A binder for this site on a bacterial short chain dehydrogenase faces mixed chemistry. A target helix presents nonpolar leucine, valine, alanine and phenylalanine side chains alongside positively charged arginines and a lysine, with strands and loops nearby. The problem is to cover greasy surface while leaving those charges with either water or a partner.

Target sequence: MDAFAAFVISERGTPQVLVNNAGIGRFNPLVDLSLADWDDTMGVNVRSLYLVTRAFLKGMLDAGTGTIVNIASLAGKNGVEGGTAYCASKHAVLGFSKALMLEVRKRGVRVVAVCPGSVATPFAEKGARVRHNRDRVLMAEDVAHAVLATLTASDRAMISELDIRPTNP

Starting nanobody: EVKLVESGGGLVQPGGSLRLSCAASGSTYPYVLLGWYRQTPGKQRDLVADIFIDGDTDYGDSVKGRFTISRDNTKNTVYLQMNSLKPEDTAVYYCYGFQINGRDYWGQGTQVTVSS

Folding the sequences together gives this model.
């Protein structure tokens, strides 16, 4: 199933908020990581980010307002064993976000990267017992609260990059 | 099931015109990008034209000024008006669509042949 998801909040056809949630991970030692796994990771996490953002950016710029929230990962700032493609893709999300922010900030468009640590999956909660280590990972609602904080900052301020981590990993 | 179905291909003389259509069915998600690629035997698919949901377009260099892409968002249909056709335009033309949910789709292709 497709793991990329974008969410757009519009007012009268004008996009106000775009949330890009790109998040497949393919993990293996590099010698065992297939070209297909590499291409899927870069396609879903990076190419989709470009396509969706371009599709709505002109509308935000024309309106002189808008916020783009890109869900990256702490893997965009760190290495993870077995995560060469994943980490590369999440670093690219951060690079993309920083470059775009500089390009558009004077035109009233905010660009925010949110970098979560480990997040419990909703599928695991529905289809199996939640692991007894729930206290050591983030829940989806924790990430949603961080996103909300970036959207509700005053107009004079932009939370351009935010890490959210389990308190006790 | 999501399908992209091309129509309008065929045989035409140099200097002639064709209009390709591609209808998208089977999904409620918006297409943020619709477009056309073409492929000749032994080569990779090349971009012909694409059009974003906001109407912004890109064209391959060899077709600028001769081809025009348009879309009807109410019908989820993309069109390619091909004018001043040349033998070099002979190829299989594929419809391409990318949805806001991150999924993309290809059509089956339609042959365009430009020959005297």

Residues are numbered sequentially along each chain, not by an antibody scheme, and CDR1 to CDR3 are the nanobody's binding loops. All structures and outcomes here are computed predictions, with no experiment behind them. Each trial is compared with the working design, the best one so far.

## Trial 1: Leu33 and Ile53

Here's the takeaway for valine in place of both Leu33 and Ile53 in the binder: predicted binding improves. Position 33 in CDR1 only grazes target Leu51, before and after, and position 53 in CDR2 does the same with target Ala55. These contacts don't explain the gain, and neither mutation can be credited alone. Both enter the working design.

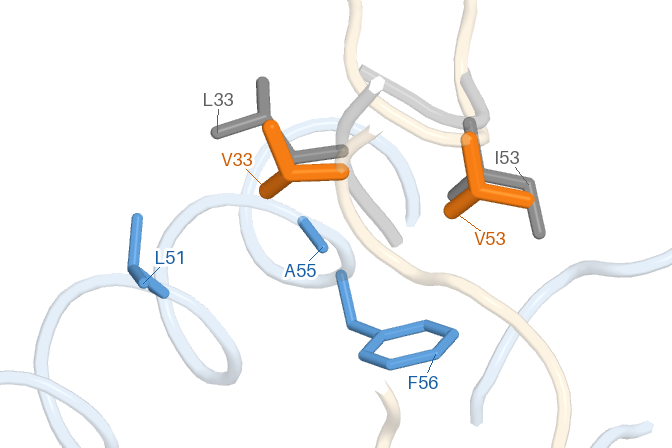
Valine in place of binder Leu33 and Ile53 near target Leu51, Ala55 and Phe56, with old side chains gray, new ones orange and target residues blue. Only one of the repeated predictions is pictured each time, with dashes for its possible hydrogen bonds; the discussion ignores those that don't recur across predictions.

## Trial 2: Val33

The variant with serine in place of Val33 shows a large loss in predicted affinity. Valine hardly reaches target Leu51, yet with serine the binder has no reliable modelled position. A nonpolar residue here may support the nanobody's own structure.

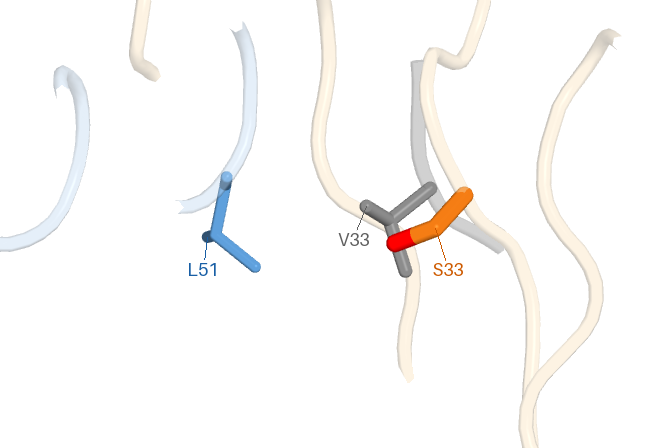
Serine in place of binder Val33, near target Leu51.

## Trial 3: Tyr29 and Phe98

With valine in place of binder Tyr29 and aspartate in place of Phe98, the complex is predicted to be far looser. Tyr29 in CDR1 has no lasting target contact, whereas Phe98 in CDR3 rests against target Ser48, Leu51 and Val52. The variant cannot be placed with confidence. Burying a charge is a plausible cause, though the two mutations are not separated.

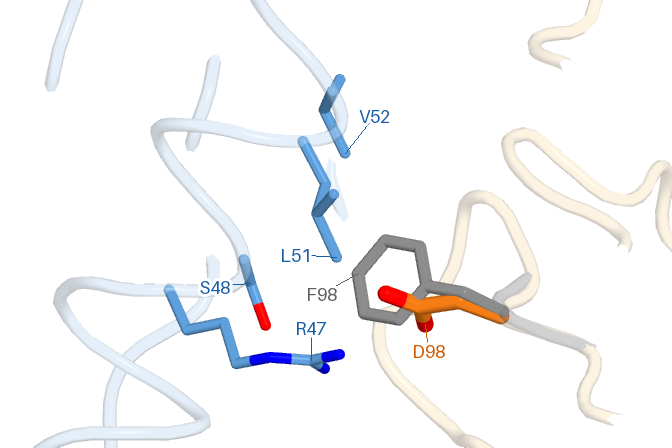
Aspartate in place of binder Phe98, overlaid on the earlier pose beside target Arg47, Ser48, Leu51 and Val52.

## Trial 4: Tyr96

The binder bearing leucine in place of Tyr96 is expected to stick about as well as the working design. Tyrosine in CDR3 hydrogen-bonds to target Arg47, while leucine makes no consistent contact, so that bond seems dispensable. With nothing gained, tyrosine stays.

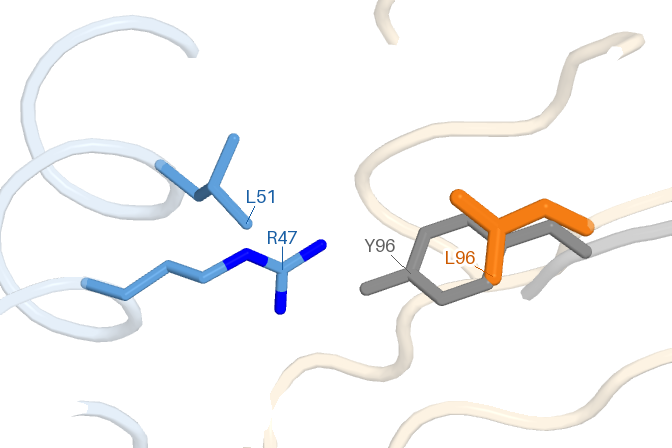
Leucine in place of binder Tyr96, near target Arg47 and Leu51.

## Trial 5: Phe52 and Ile100

In this binder, glutamine in place of Phe52 plus phenylalanine in place of Ile100 sharply reduces predicted binding. Phe52 in CDR2 covers target Leu51, Arg54 and Ala55, and Ile100 in CDR3 meets target Phe56. No convincing complex emerges for the variant. Lost nonpolar surface at 52, crowding at 100, or both could be responsible.

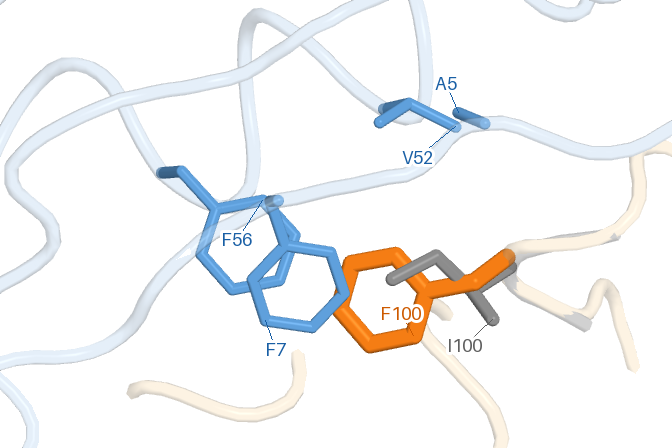
Phenylalanine in place of binder Ile100, overlaid on the earlier pose beside target Ala5, Phe7, Val52 and Phe56.

## Trial 6: Ile100

The takeaway for leucine in place of binder Ile100 is that predicted binding holds steady. Leucine keeps the contact with target Phe56 and adds packing and a backbone-to-backbone hydrogen bond with target Ala6. The extra contacts bring no clear benefit, so isoleucine remains.

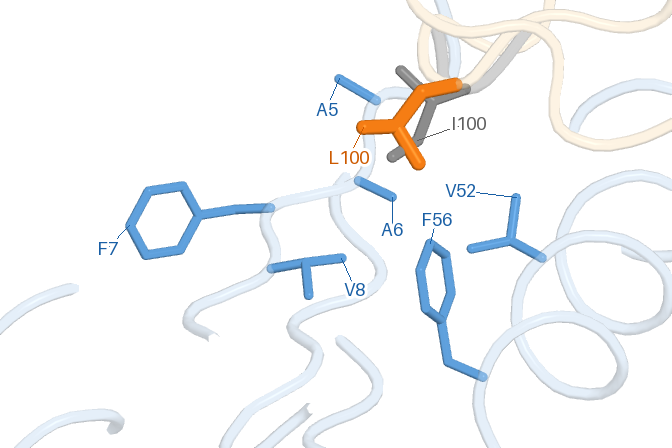
Leucine in place of binder Ile100, with target residues including Ala6 and Phe56.

## Trial 7: Ile100

Arginine in place of binder Ile100 brings a large loss in computed affinity. Where isoleucine lies against target Phe56, arginine leaves the binding arrangement uncertain. Its long, charged side chain probably suits this greasy spot poorly.

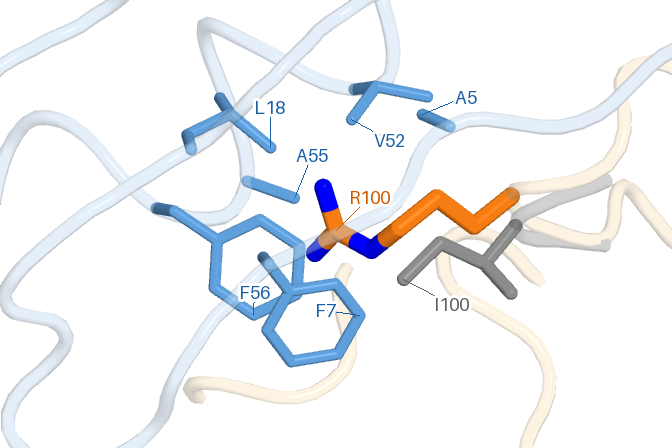
Arginine in place of binder Ile100, overlaid on the earlier pose near target Phe7, Val52 and Phe56.

## Trial 8: Phe98

The complex with tyrosine in place of binder Phe98 is predicted to be much looser. Phenylalanine fits against target Ser48, Leu51 and Val52, but adding a hydroxyl leaves no dependable docking. There may be neither room nor a hydrogen-bond partner for that group.

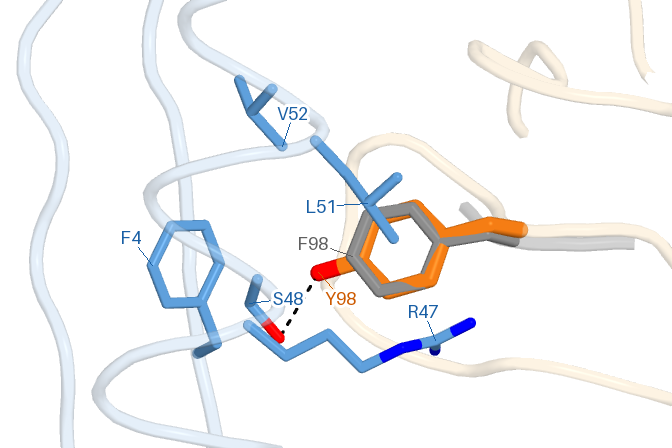
Tyrosine in place of binder Phe98, with target residues including Ser48, Leu51 and Val52.

## Trial 9: Gly102

The binder bearing methionine in place of Gly102 is predicted to stick better than the working design. Glycine in CDR3 merely brushes target Ser48, while methionine reaches target Ala3, Phe4, Asn20, Ala22 and Ser48. Binder Val53 also gains contact with target Phe56, and binder Ile100 with target Ala5. The flexible, nonpolar side chain appears to fill empty space beside the helix, and it is carried forward.

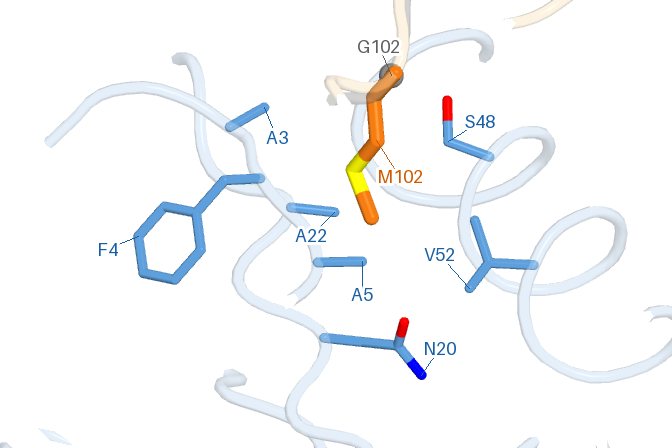
Methionine in place of binder Gly102, with target residues including Ala3, Phe4, Asn20, Ala22 and Ser48.

## Trial 10: Tyr96 and Asp104

In this binder, lysine in place of Tyr96 together with leucine in place of Asp104 greatly reduces modelled binding. Target Arg47 loses its hydrogen bond from the tyrosine and its salt bridge from the aspartate. Neither new CDR3 residue holds a contact, and nearby packing shifts. Since leucine is tolerated at 96, the lost salt bridge is a suspect, but lysine could also repel the arginine.

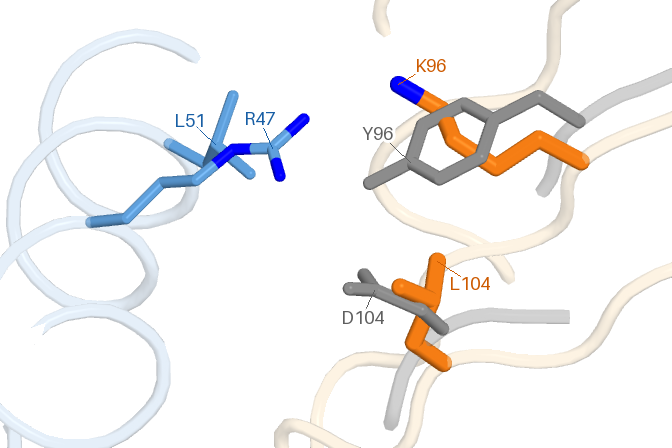
Lysine in place of binder Tyr96 and leucine in place of Asp104, near target Arg47 and Leu51.

## Trial 11: Asn101

Here's the takeaway for glutamine in place of binder Asn101: predicted binding deteriorates. A glancing contact with target Ala3 disappears, and neighboring binder Ile100 loses target Ala5. The longer side chain may disturb how CDR3 sits.

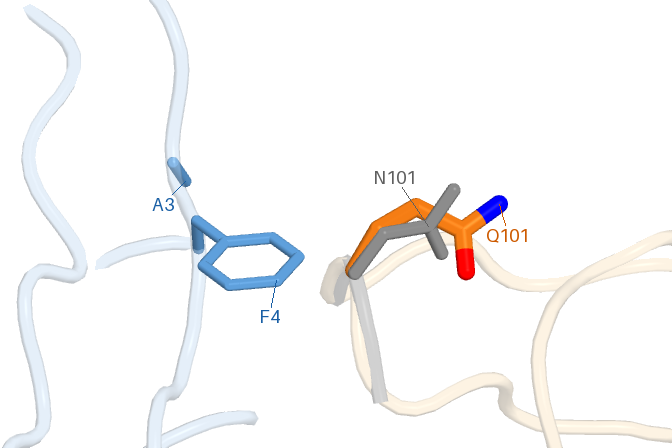
Glutamine in place of binder Asn101, near target Ala3 and Phe4.

## Trial 12: Phe98

The variant with leucine in place of binder Phe98 shows a loss in predicted affinity. Leucine retains target Ser48 and Leu51 but misses Val52. Some contacts form elsewhere, while binder Ile100 and Met102 lose target Ala5 and Ala3, respectively. Being nonpolar is apparently not enough without the ring's reach.

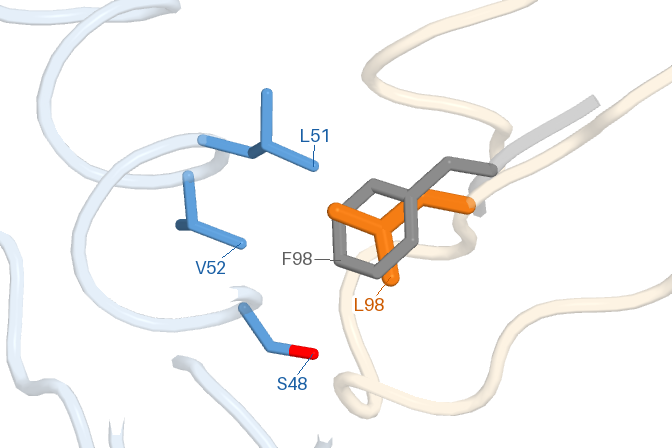
Leucine in place of binder Phe98, near target Ser48, Leu51 and Val52.

## Trial 13: Asp54

With asparagine in place of binder Asp54, the complex is predicted to be tighter. Aspartate in CDR2 only skims target Ala55 and Lys58. Asparagine settles against Ala55 and hydrogen-bonds to its backbone, plausibly because an amide can donate a hydrogen bond where a carboxylate cannot. Although binder Asp56 loses its salt bridge to target Arg54, the mutation joins the working design.

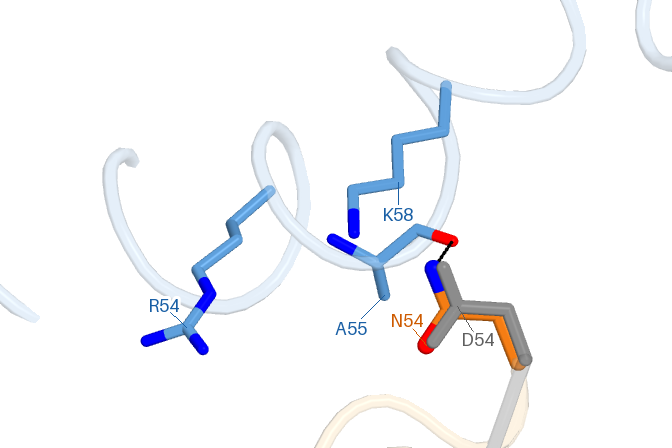
Asparagine in place of binder Asp54, near target Arg54, Ala55 and Lys58.

## Trial 14: Phe98

The binder bearing glutamate in place of Phe98 is expected to stick far worse than the working design. Glutamate forms a salt bridge with target Arg47, hydrogen-bonds to Ser48 and touches Leu51, but gives up Val52. Meanwhile, binder Asp104 loses its own bridge to that arginine, and binder Asn54 loses its hydrogen bond. The new polar contacts seem a poor trade for these and the buried ring.

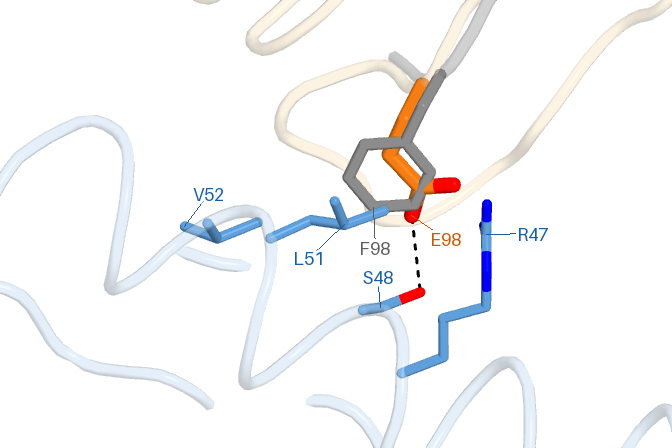
Glutamate in place of binder Phe98, near target Arg47, Ser48, Leu51 and Val52.

## Trial 15: Asp56

In this binder, phenylalanine in place of Asp56 strongly reduces predicted binding. This CDR2 aspartate now pairs with target Lys58. The ring lies along target Arg54 and Lys58 but cannot balance their charge, which likely explains the loss.

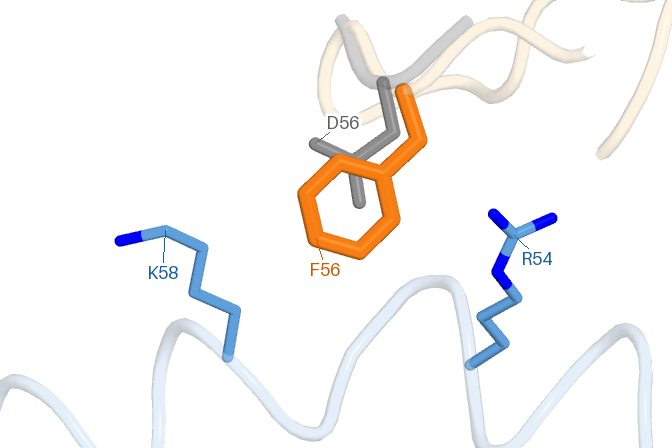
Phenylalanine in place of binder Asp56, near target Arg54 and Lys58.

## Trial 16: Phe52

The takeaway for isoleucine in place of binder Phe52 is that predicted binding deteriorates badly. The ring spans target Leu51, Arg54 and Ala55, and the variant has no trustworthy bound structure. A smaller, branched side chain probably cannot cover the same patch.

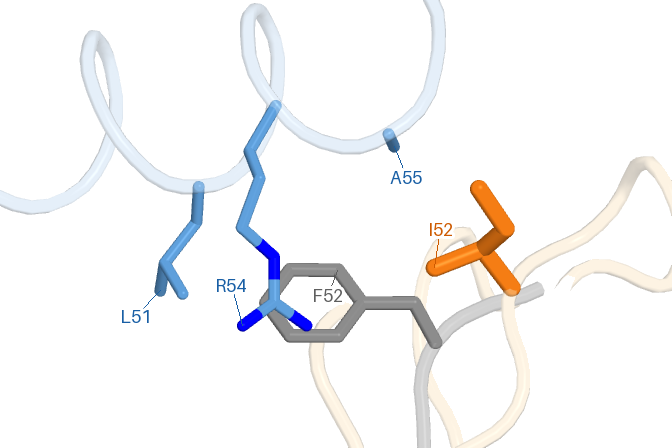
Isoleucine in place of binder Phe52, near target Leu51, Arg54 and Ala55.

## Trial 17: Phe52

Leucine in place of binder Phe52 gives a large loss in computed affinity. The ring's fit over target Leu51, Arg54 and Ala55 again gives way to an uncertain placement. Leucine branches differently from isoleucine yet fares similarly, suggesting that the broad, flat ring is what matters.

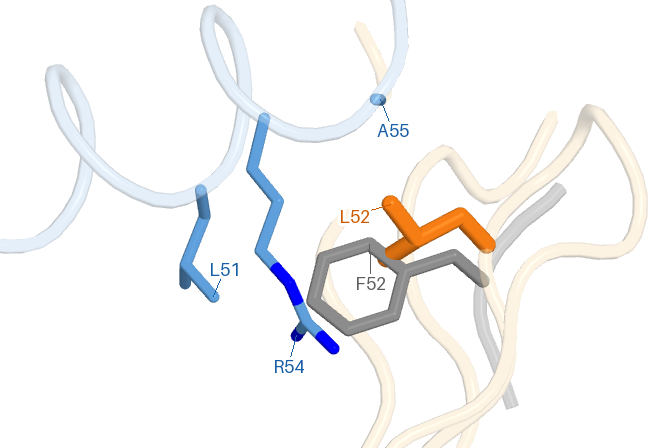
Leucine in place of binder Phe52, near target Leu51, Arg54 and Ala55.

## What this target wants

The best design comes from trial 13 and carries valine in place of Leu33 and Ile53, asparagine in place of Asp54 and methionine in place of Gly102. It is predicted to bind far better than the starting nanobody, with a confidently modelled interface.

Final sequence: EVKLVESGGGLVQPGGSLRLSCAASGSTYPYVVLGWYRQTPGKQRDLVADIFVNGDTDYGDSVKGRFTISRDNTKNTVYLQMNSLKPEDTAVYYCYGFQINMRDYWGQGTQVTVSS

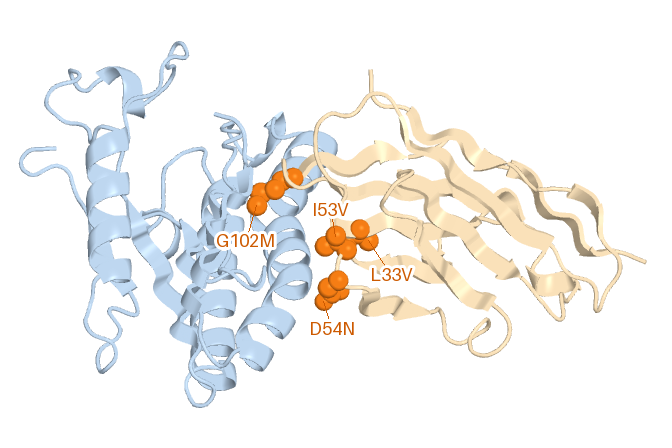
The final complex, with the target pale blue, the binder pale orange and side chains that differ from the start as orange spheres.

The predictions favor a nonpolar center built on binder Phe52 and Phe98, both against the target helix around Leu51. Beside them, they favor isoleucine or leucine at 100 against target Phe56, and methionine at 102 reaching toward target Phe4 and Ala22. Valines at 33 and 53 are favored as a pair.

Around that center, the preferred partners are polar: binder Asn54 for the backbone of target Ala55, and binder Asp56 and Asp104 for target Lys58 and Arg47. Binder Asp58 also pairs with target Arg54, though no trial tests it, while the hydrogen bond from binder Tyr96 appears optional.

The predictions argue against replacing either phenylalanine, even with a similar residue, and against serine at 33, arginine at 100 or glutamine at 101. They also disfavor the variants that trade an acidic edge residue for a greasy one.